Substitutions in a nanobody directed at a bacterial TUDOR domain protein

The target is a bacterial hypervirulence-associated TUDOR domain-containing protein. The site spans several of its strands, the adjoining loops and a short helical segment. The binder is a 121-residue nanobody, and both chains are numbered sequentially rather than by an antibody scheme. All structures and binding outcomes are computational estimates, and none has been measured.

Target sequence: MTKNLKKGDQVEWNSPQGEVKGTVEKKLTEPTDIKGHHVAASQDNPEYLVESDKTGKEAAHHPESLTKIDED

Starting binder sequence: EVQLVESGGGLVQPGGSLRLSCAASGRTFSRASFGWFRQAPGKGRELVASIEPEPFPTYYPDSVEGRFTISRDNAKRMVYLQMNSLRAEDTAVYYCAAFGKSASGSDENYWGQGTQVTVSS

The two are predicted to dock like this:
């Protein structure tokens, strides 16, 4: 599923803590190190760095794991 | 379509340590968030550790923080729970669980069968 998210977009994902909402911080289109951990993103397999509204922590999520939150 | 198999449970003395393992098979492991839950007799199931994708941020409730550590190895498709300084109150069935999205975008939760941990003299 192709999603084109941008910095500032509100998203949600399924987590052990329930449905968690967060904010897209960055689209990752190439291999990137984040806090010493390698994220194997590419142009063909992009990932999104998302900050959790619940914890304030960031994680790199695959696009198909995220749902964009719209106002309607 | 995701199968989770826990192992490493058993009988251990108070103050002891135990490492639980969770082997995941099926759909893409790297896209999921994982948690360890436990259920003691007569109580509800409670979250004891959670972990997200890289850089693997974690969450622990106060009851286990500083004693339990969740980790994951995406290459081996494994999730682990290191339990230290075990107490009788930690006695429960421990479940590994995966949280993701289906192909249609709906939430999908997958649970293992559970492994018994008993902390007793």
């Amino acid at each position: 599923m192709t999603k084109n998210l941008k910095k500032g977009d509100q998203v949600e994902w399924n987590s052990p803590q329930g449905e968690v909402k967060g904010t897209v911080e960055k689209k990752l289109t190439e291999p990137t190190d984040i806090k010493g951990h390698h994220v194997a993103a590419s142009q063909d397999n992009p990932e999104y760095l998302v900050e959790s509204d619940k914890t304030g922590k960031e994680a790199a999520h695959h696009p198909e794991s995220l749902t964009k939150i719209d106002e309607d | 379509e995701v199968q989770l198999v826990e192992s490493g449970g058993g009988l251990v003395q108070p103050g002891g340590s135990l490492r639980l393992s969770c082997a995941a098979s099926g759909r893409t492991f790297s896209r999921a968030s994982f948690g360890w839950f436990r259920q003691a007799p007569g109580k509800g199931r409670e979250l004891v550790a959670s972990i997200e994708p890289e850089p693997f941020p974690t969450y622990y409730p106060d009851s286990v923080e500083g004693r339990f550590t969740i980790s994951r190895d995406n290459a081996k498709r494994m999730v682990y729970l290191q339990m230290n300084s075990l107490r009788a109150e930690d006695t429960a069935v421990y479940y590994c669980a995966a949280f993701g999205k289906s192909a249609s975008g709906s939430d999908e939760n997958y649970w293992g069968q559970g492994t018994q941990v008993t902390v007793s003299s």

Each design is built on and compared with the baseline, the best design so far, which is initially the starting binder. Substitutions always refer to the binder.

The first design carries p.Phe56Pro in CDR2, where phenylalanine lies against target His37. Modeling suggests that the binder loses much of its affinity. Proline only grazes His37, and neighboring residues lose contact with target Lys35 and His61, along with a backbone hydrogen bond to Ala60. Proline probably both removes aromatic packing and distorts the loop.

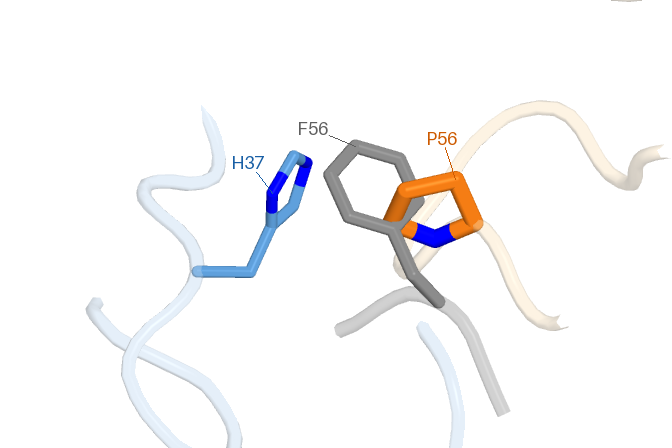
p.Phe56Pro beside target His37, with the old side chain gray, the new one orange and target residues blue, as in all close-ups. Here and below, any dashes link polar atoms that lie close in one sampled model; the discussion ignores those that don't recur across predictions.

The next design combines p.Ser33Gly, p.Gly35Asp and p.Pro55Gly. In CDR1, Ser33 brushes target residues 13–16 and Gly35 brushes Pro16, while Pro55 in CDR2 rests on target Ile34, Lys35 and His37. The predicted effect is strongly unfavorable. No reliable binding mode emerges, so the cause is unresolved, although added flexibility or a poorly accommodated charge could contribute.

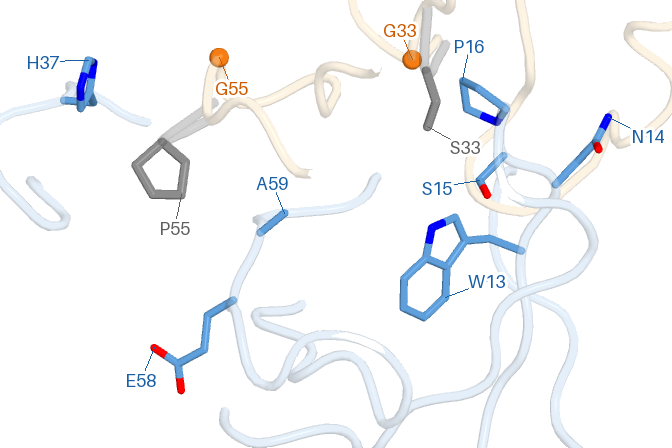
p.Pro55Gly and p.Ser33Gly, superposed on the baseline pose, with target Trp13–Pro16 and His37.

Another design carries p.Phe34Glu, p.Gly100Tyr and p.Asp107Glu. Phe34 in CDR1 skims target Pro16. In CDR3, the Gly100 backbone hydrogen-bonds to target Asn14, and Asp107 touches Asn14 near the like-charged Glu19. The binder is predicted to be about as sticky as before, and the baseline stands. All three positions keep their contacts, so any repulsion from target Glu19 presumably persists.

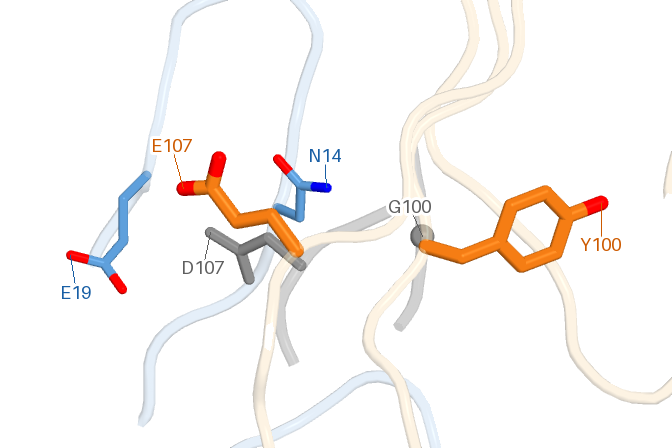
p.Asp107Glu and p.Gly100Tyr with target Asn14 and Glu19.

The single substitution p.Asp107Tyr replaces that same acidic residue beside target Asn14 and Glu19. Its predicted binding is stronger, and it becomes the baseline. Tyrosine hydrogen-bonds to target Glu12 and packs against Trp13, Asn14 and Glu19, while binder Lys101 gains a hydrogen bond to the target Leu66 backbone. The benefit plausibly comes from exchanging a repelled charge for a broad ring with a hydroxyl donor.

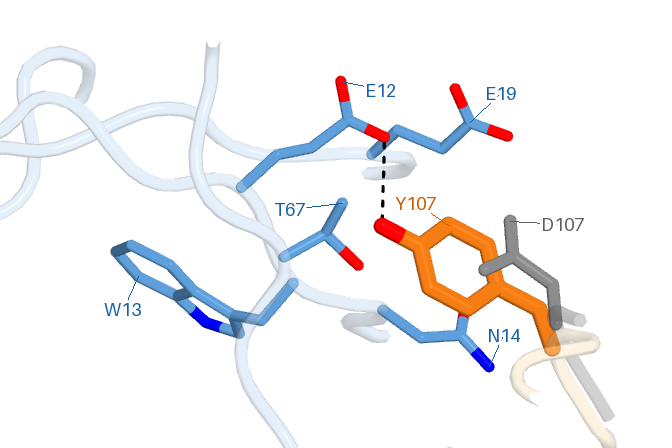
p.Asp107Tyr with target Glu12, Trp13, Asn14 and Glu19.

Next, p.Arg31Lys and p.Pro53Tyr alter a CDR1 residue lying on target His62 and a CDR2 residue lying on His61. This design likely ranks below the baseline as a binder. Both contacts survive, and lysine adds a salt bridge to target Glu64, so the contacts do not explain the decline.

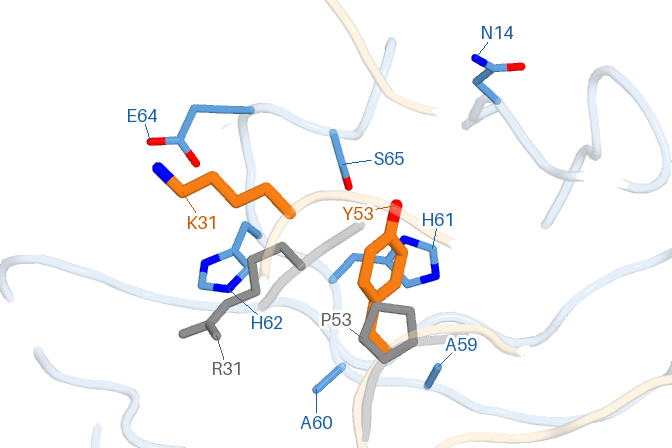
p.Arg31Lys and p.Pro53Tyr with target His61, His62 and Glu64.

The following design joins p.Pro53Ser, p.Pro55Ile and p.Gly100Phe. The prolines meet target His61 and the Ile34–Lys35–His37 patch, respectively, and the glycine backbone bonds to Asn14. Modeling suggests a large loss of affinity. Ser53 trades His61 for packing and a hydrogen bond at target Ala60, Ile55 keeps only His37, and Phe100 preserves the backbone bond. Binder Glu54 leaves His37 and approaches the like-charged target Glu47, which points to a disturbed CDR2.

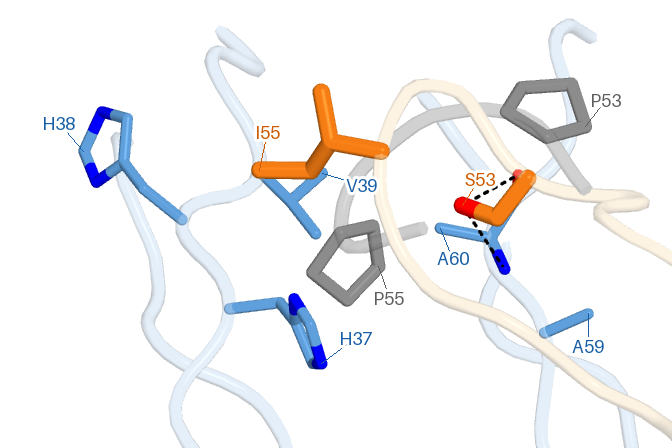
p.Pro55Ile and p.Pro53Ser with target His37 and Ala60, the baseline binder superposed on the new pose.

In CDR3, p.Phe99Arg replaces a ring that covers target Asn14, Ser15 and Pro16. The computed effect is strongly unfavorable, with no dependable placement of the binder. Aromatic rings stack well against proline, and a flexible, charged side chain is probably a poor substitute.

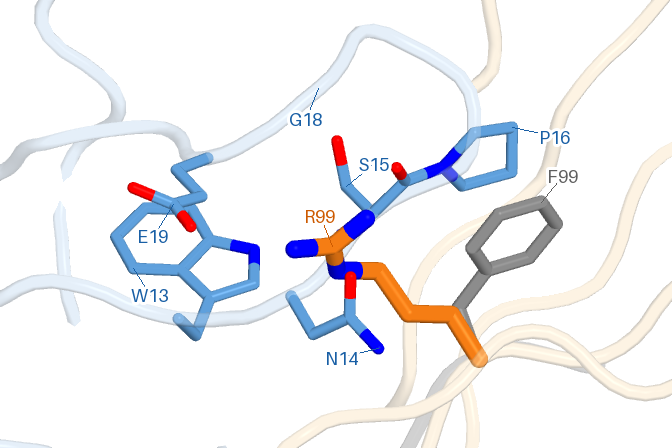
p.Phe99Arg, superposed on the baseline pose, with target Asn14, Ser15 and Pro16.

The pair p.Pro55Trp and p.Pro57Trp changes CDR2, where Pro55 meets target Ile34, Lys35 and His37, and Pro57 meets Lys57 and Ala59. The binder is predicted to be far less sticky. Trp57 keeps both partners, but Trp55 retains only His37. Binder Thr58 loses its backbone hydrogen bond to target Lys57, and binder Glu54 again nears target Glu47. The prolines may maintain a loop shape that bulk cannot replace.

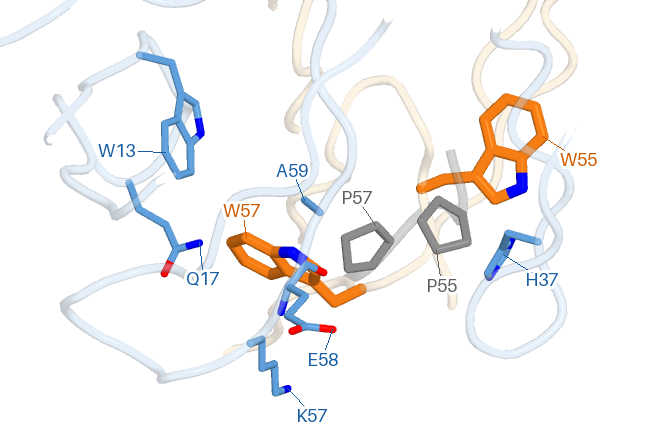
p.Pro55Trp and p.Pro57Trp with target His37, Lys57 and Ala59, the baseline binder superposed on the new pose.

A further design carries p.Glu54Phe, p.Lys101Tyr and p.Asn109Glu. Glu54 in CDR2 touches target His37 and pairs backbone to backbone with Ala60. In CDR3, Lys101 touches target Ser65 and hydrogen-bonds to Thr67 and the Glu64 and Leu66 backbones, while Asn109 bonds to Asn14. Predicted binding is much weaker than that of the baseline. Phe54 adds packing on target Ile34 and Val39, but Tyr101 exchanges the lysine's hydrogen bonds for bonds to Asn14, and Glu109 has no stable partner. Binder Glu52 also loses its bond to target Trp13. The polar losses may outweigh the added packing.

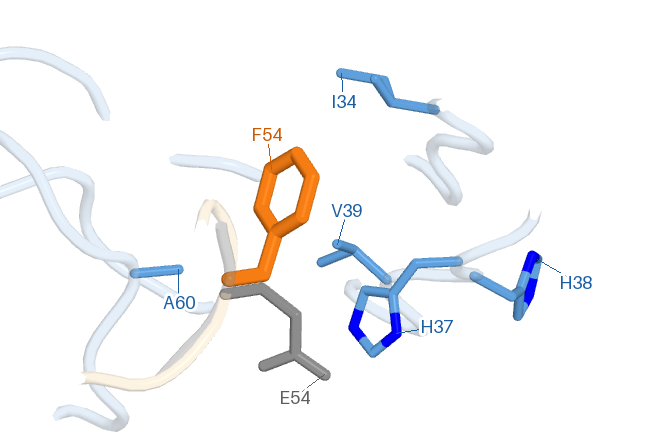
p.Glu54Phe with target Ile34, His37, Val39 and Ala60.

The substitutions p.Glu54Arg and p.Phe56Leu affect two residues resting on target His37, the first also bonded to the Ala60 backbone. The design likely ranks below the baseline. Arginine keeps those contacts and adds a salt bridge to target Glu47, a hydrogen bond to the His38 backbone and packing on Val39. Leucine still touches His37. The contacts leave the decline unexplained, though losing the aromatic ring would fit the earlier result at position 56.

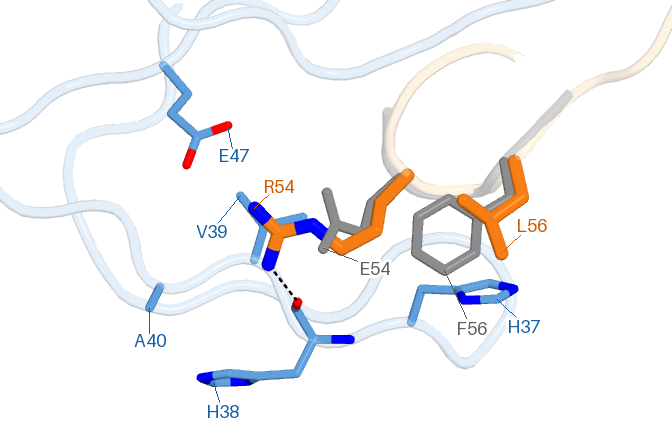
p.Glu54Arg and p.Phe56Leu with target His37, His38, Val39 and Glu47.

In CDR1, p.Arg31Asn and p.Phe34Tyr replace a residue packed on target His62 and one skimming Pro16. Modeling suggests that the binder roughly retains its affinity, and neither is carried forward. Asn31 keeps His62 and makes a backbone hydrogen bond to target Ser65, while Tyr34 remains marginal. A positive charge at 31 appears dispensable.

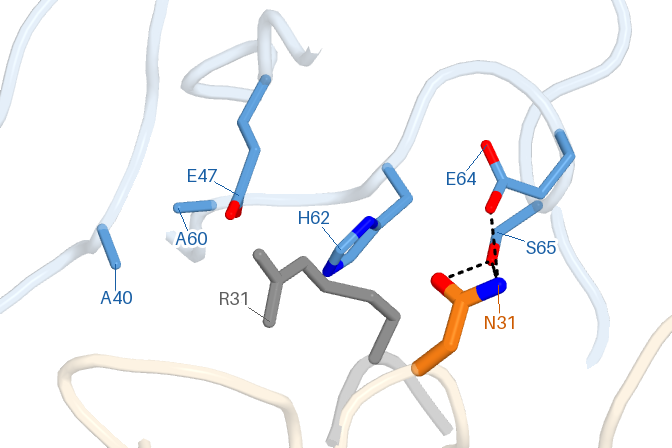
p.Arg31Asn with target His62, Glu64 and Ser65.

The design with p.Gly35Asp and p.Phe99Leu changes two neighbors of target Pro16: glycine grazes it, and phenylalanine covers it together with Asn14 and Ser15. The predicted effect is strongly unfavorable, and no credible complex forms in the model. Leucine may be unable to replace the flat ring, but Asp35, present in an earlier design that also lacked a reliable pose, could equally be responsible.

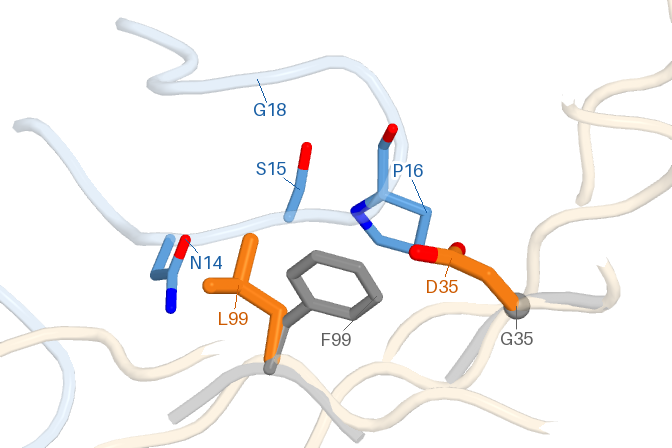
p.Phe99Leu and p.Gly35Asp, superposed on the baseline pose, with target Asn14–Pro16.

Next come p.Pro53Val, where proline lies on target His61, and p.Gly100Leu, where the backbone bonds to Asn14. The binder is predicted to be stickier, and both substitutions enter the baseline. Both contacts persist, while binder Arg31 gains a hydrogen bond to target His62, Ser33 packs on target Pro16 and Pro55 reaches target Ala59. The loops may settle more closely onto the site, but neither substitution can be credited alone.

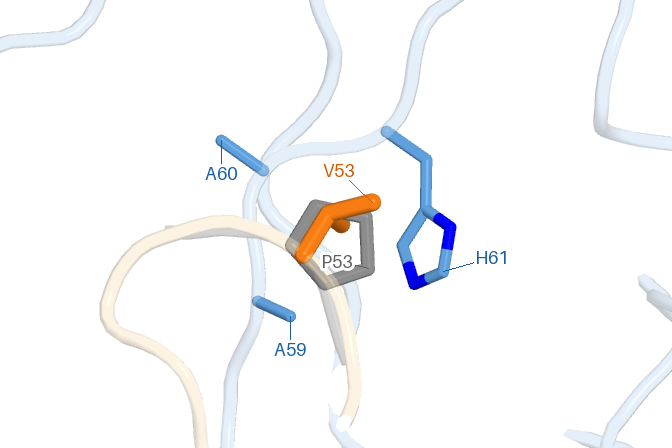
p.Pro53Val with target Ala59, Ala60 and His61.

Another design combines p.Thr28Asp, p.Phe34Met and p.Tyr59Val. Thr28 in CDR1 has no stable target contact, Phe34 skims target Pro16, and Tyr59 in CDR2 lies against Gln17. Predicted binding is stronger, and this design becomes the baseline. Asp28 stays uninvolved, Met34 remains marginal, and Val59 only brushes target Gln17 and Thr55. However, binder Ser50 now hydrogen-bonds to Gln17, and binder Ser33 exchanges target Pro16 for packing on Ser15 and a bond to the Asn14 backbone. The benefit therefore seems indirect and cannot be assigned to one substitution.

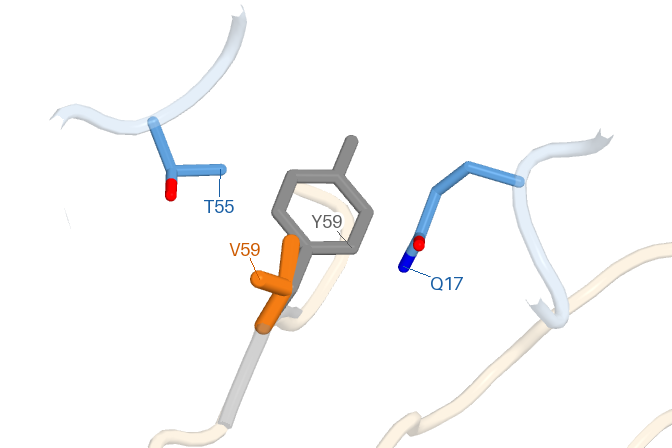
p.Tyr59Val with target Gln17 and Thr55.

The set p.Val59Asp, p.Phe99Val and p.Asn109Gly alters the light contact with target Gln17 and Thr55, the ring over Asn14–Pro16 and a hydrogen bond to Asn14, respectively. The design likely ranks far below the baseline, and its position on the target is uncertain. Loss of Phe99 is a plausible cause, although the other substitutions may contribute.

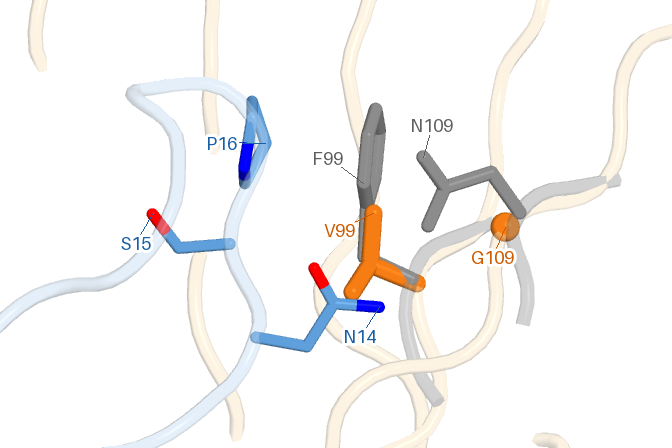
p.Phe99Val and p.Asn109Gly, superposed on the baseline pose, with target Asn14–Pro16.

Within CDR2, p.Ser50Tyr, p.Val53Trp and p.Pro57Val replace residues that meet target Pro16 and Gln17, His61, and Lys57 and Ala59, respectively. Modeling suggests a large loss of affinity and yields no trustworthy pose. Two large rings at sites filled by small residues may crowd the interface, though no single substitution is isolated.

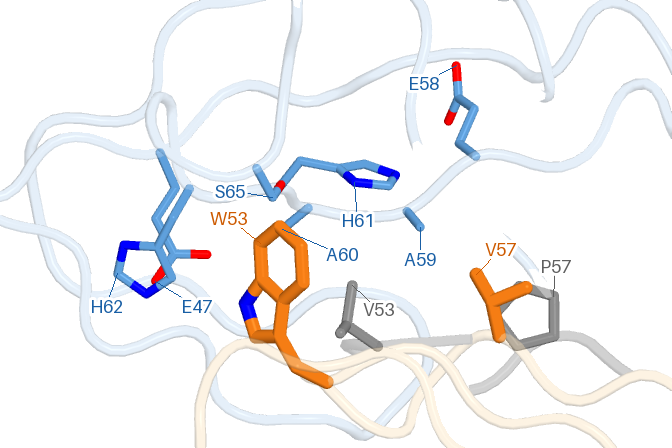
p.Val53Trp and p.Pro57Val with target Ala59, Ala60 and His61.

The substitution p.Tyr107Ile replaces the ring that hydrogen-bonds to target Glu12 and packs on Glu12, Trp13, Asn14 and Glu19. The computed effect is strongly unfavorable, with no well-defined complex. Because isoleucine is also uncharged, tyrosine's advantage over aspartate probably involves its ring or hydroxyl as well as the removal of charge.

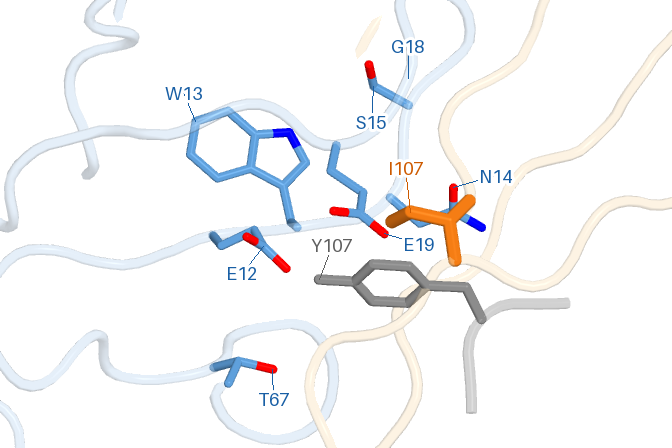
p.Tyr107Ile, superposed on the baseline pose, with target Glu12, Trp13, Asn14 and Glu19.

The best design overall carries p.Thr28Asp, p.Phe34Met, p.Pro53Val, p.Tyr59Val, p.Gly100Leu and p.Asp107Tyr. It is predicted to bind far better than the starting nanobody, with a confidently modeled interface.

Final binder sequence: EVQLVESGGGLVQPGGSLRLSCAASGRDFSRASMGWFRQAPGKGRELVASIEVEPFPTVYPDSVEGRFTISRDNAKRMVYLQMNSLRAEDTAVYYCAAFLKSASGSYENYWGQGTQVTVSS

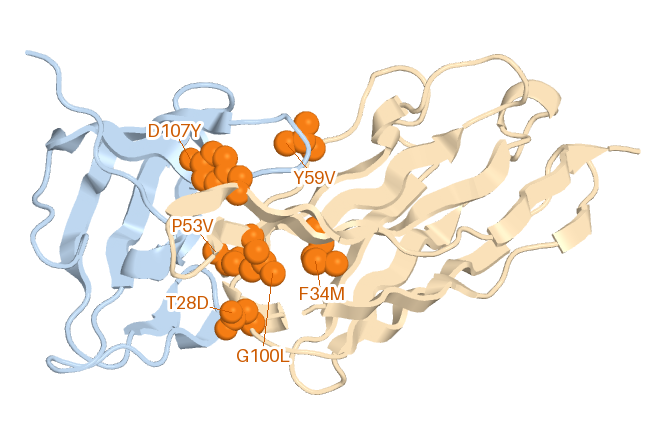
The final complex, with the target pale blue, the binder pale orange and side chains that differ from the start as orange spheres.

The predictions favor a binder that encloses the target's Asn14–Gln17 loop. Binder Phe99 and framework Phe37 and Leu47 pack around target Pro16, while binder Ser33, Ser50, Asn109 and the backbones of 100 and 108 supply hydrogen bonds to Asn14 or Gln17. The clearest side-chain preferences, supported by single substitutions, are phenylalanine at 56 and 99 and tyrosine at 107, beside the target's acidic Glu12 and Glu19.

Along the target's His37 and Lys57–His61 surface, the predictions favor a CDR2 with compact, nonpolar valine at 53, prolines at 55 and 57, and intact backbone bonds from 54 and 58. Binder Lys101 adds hydrogen bonds at target Leu66 and Thr67, whereas binder positions 31 and 34 appear more tolerant. The predictions disfavor removing the rings at 56, 99 or 107 and, less certainly because these changes occur only in combinations, placing aspartate at 35 or large aromatics at 50, 53, 55 or 57. An added salt bridge is not by itself a sign of better predicted binding.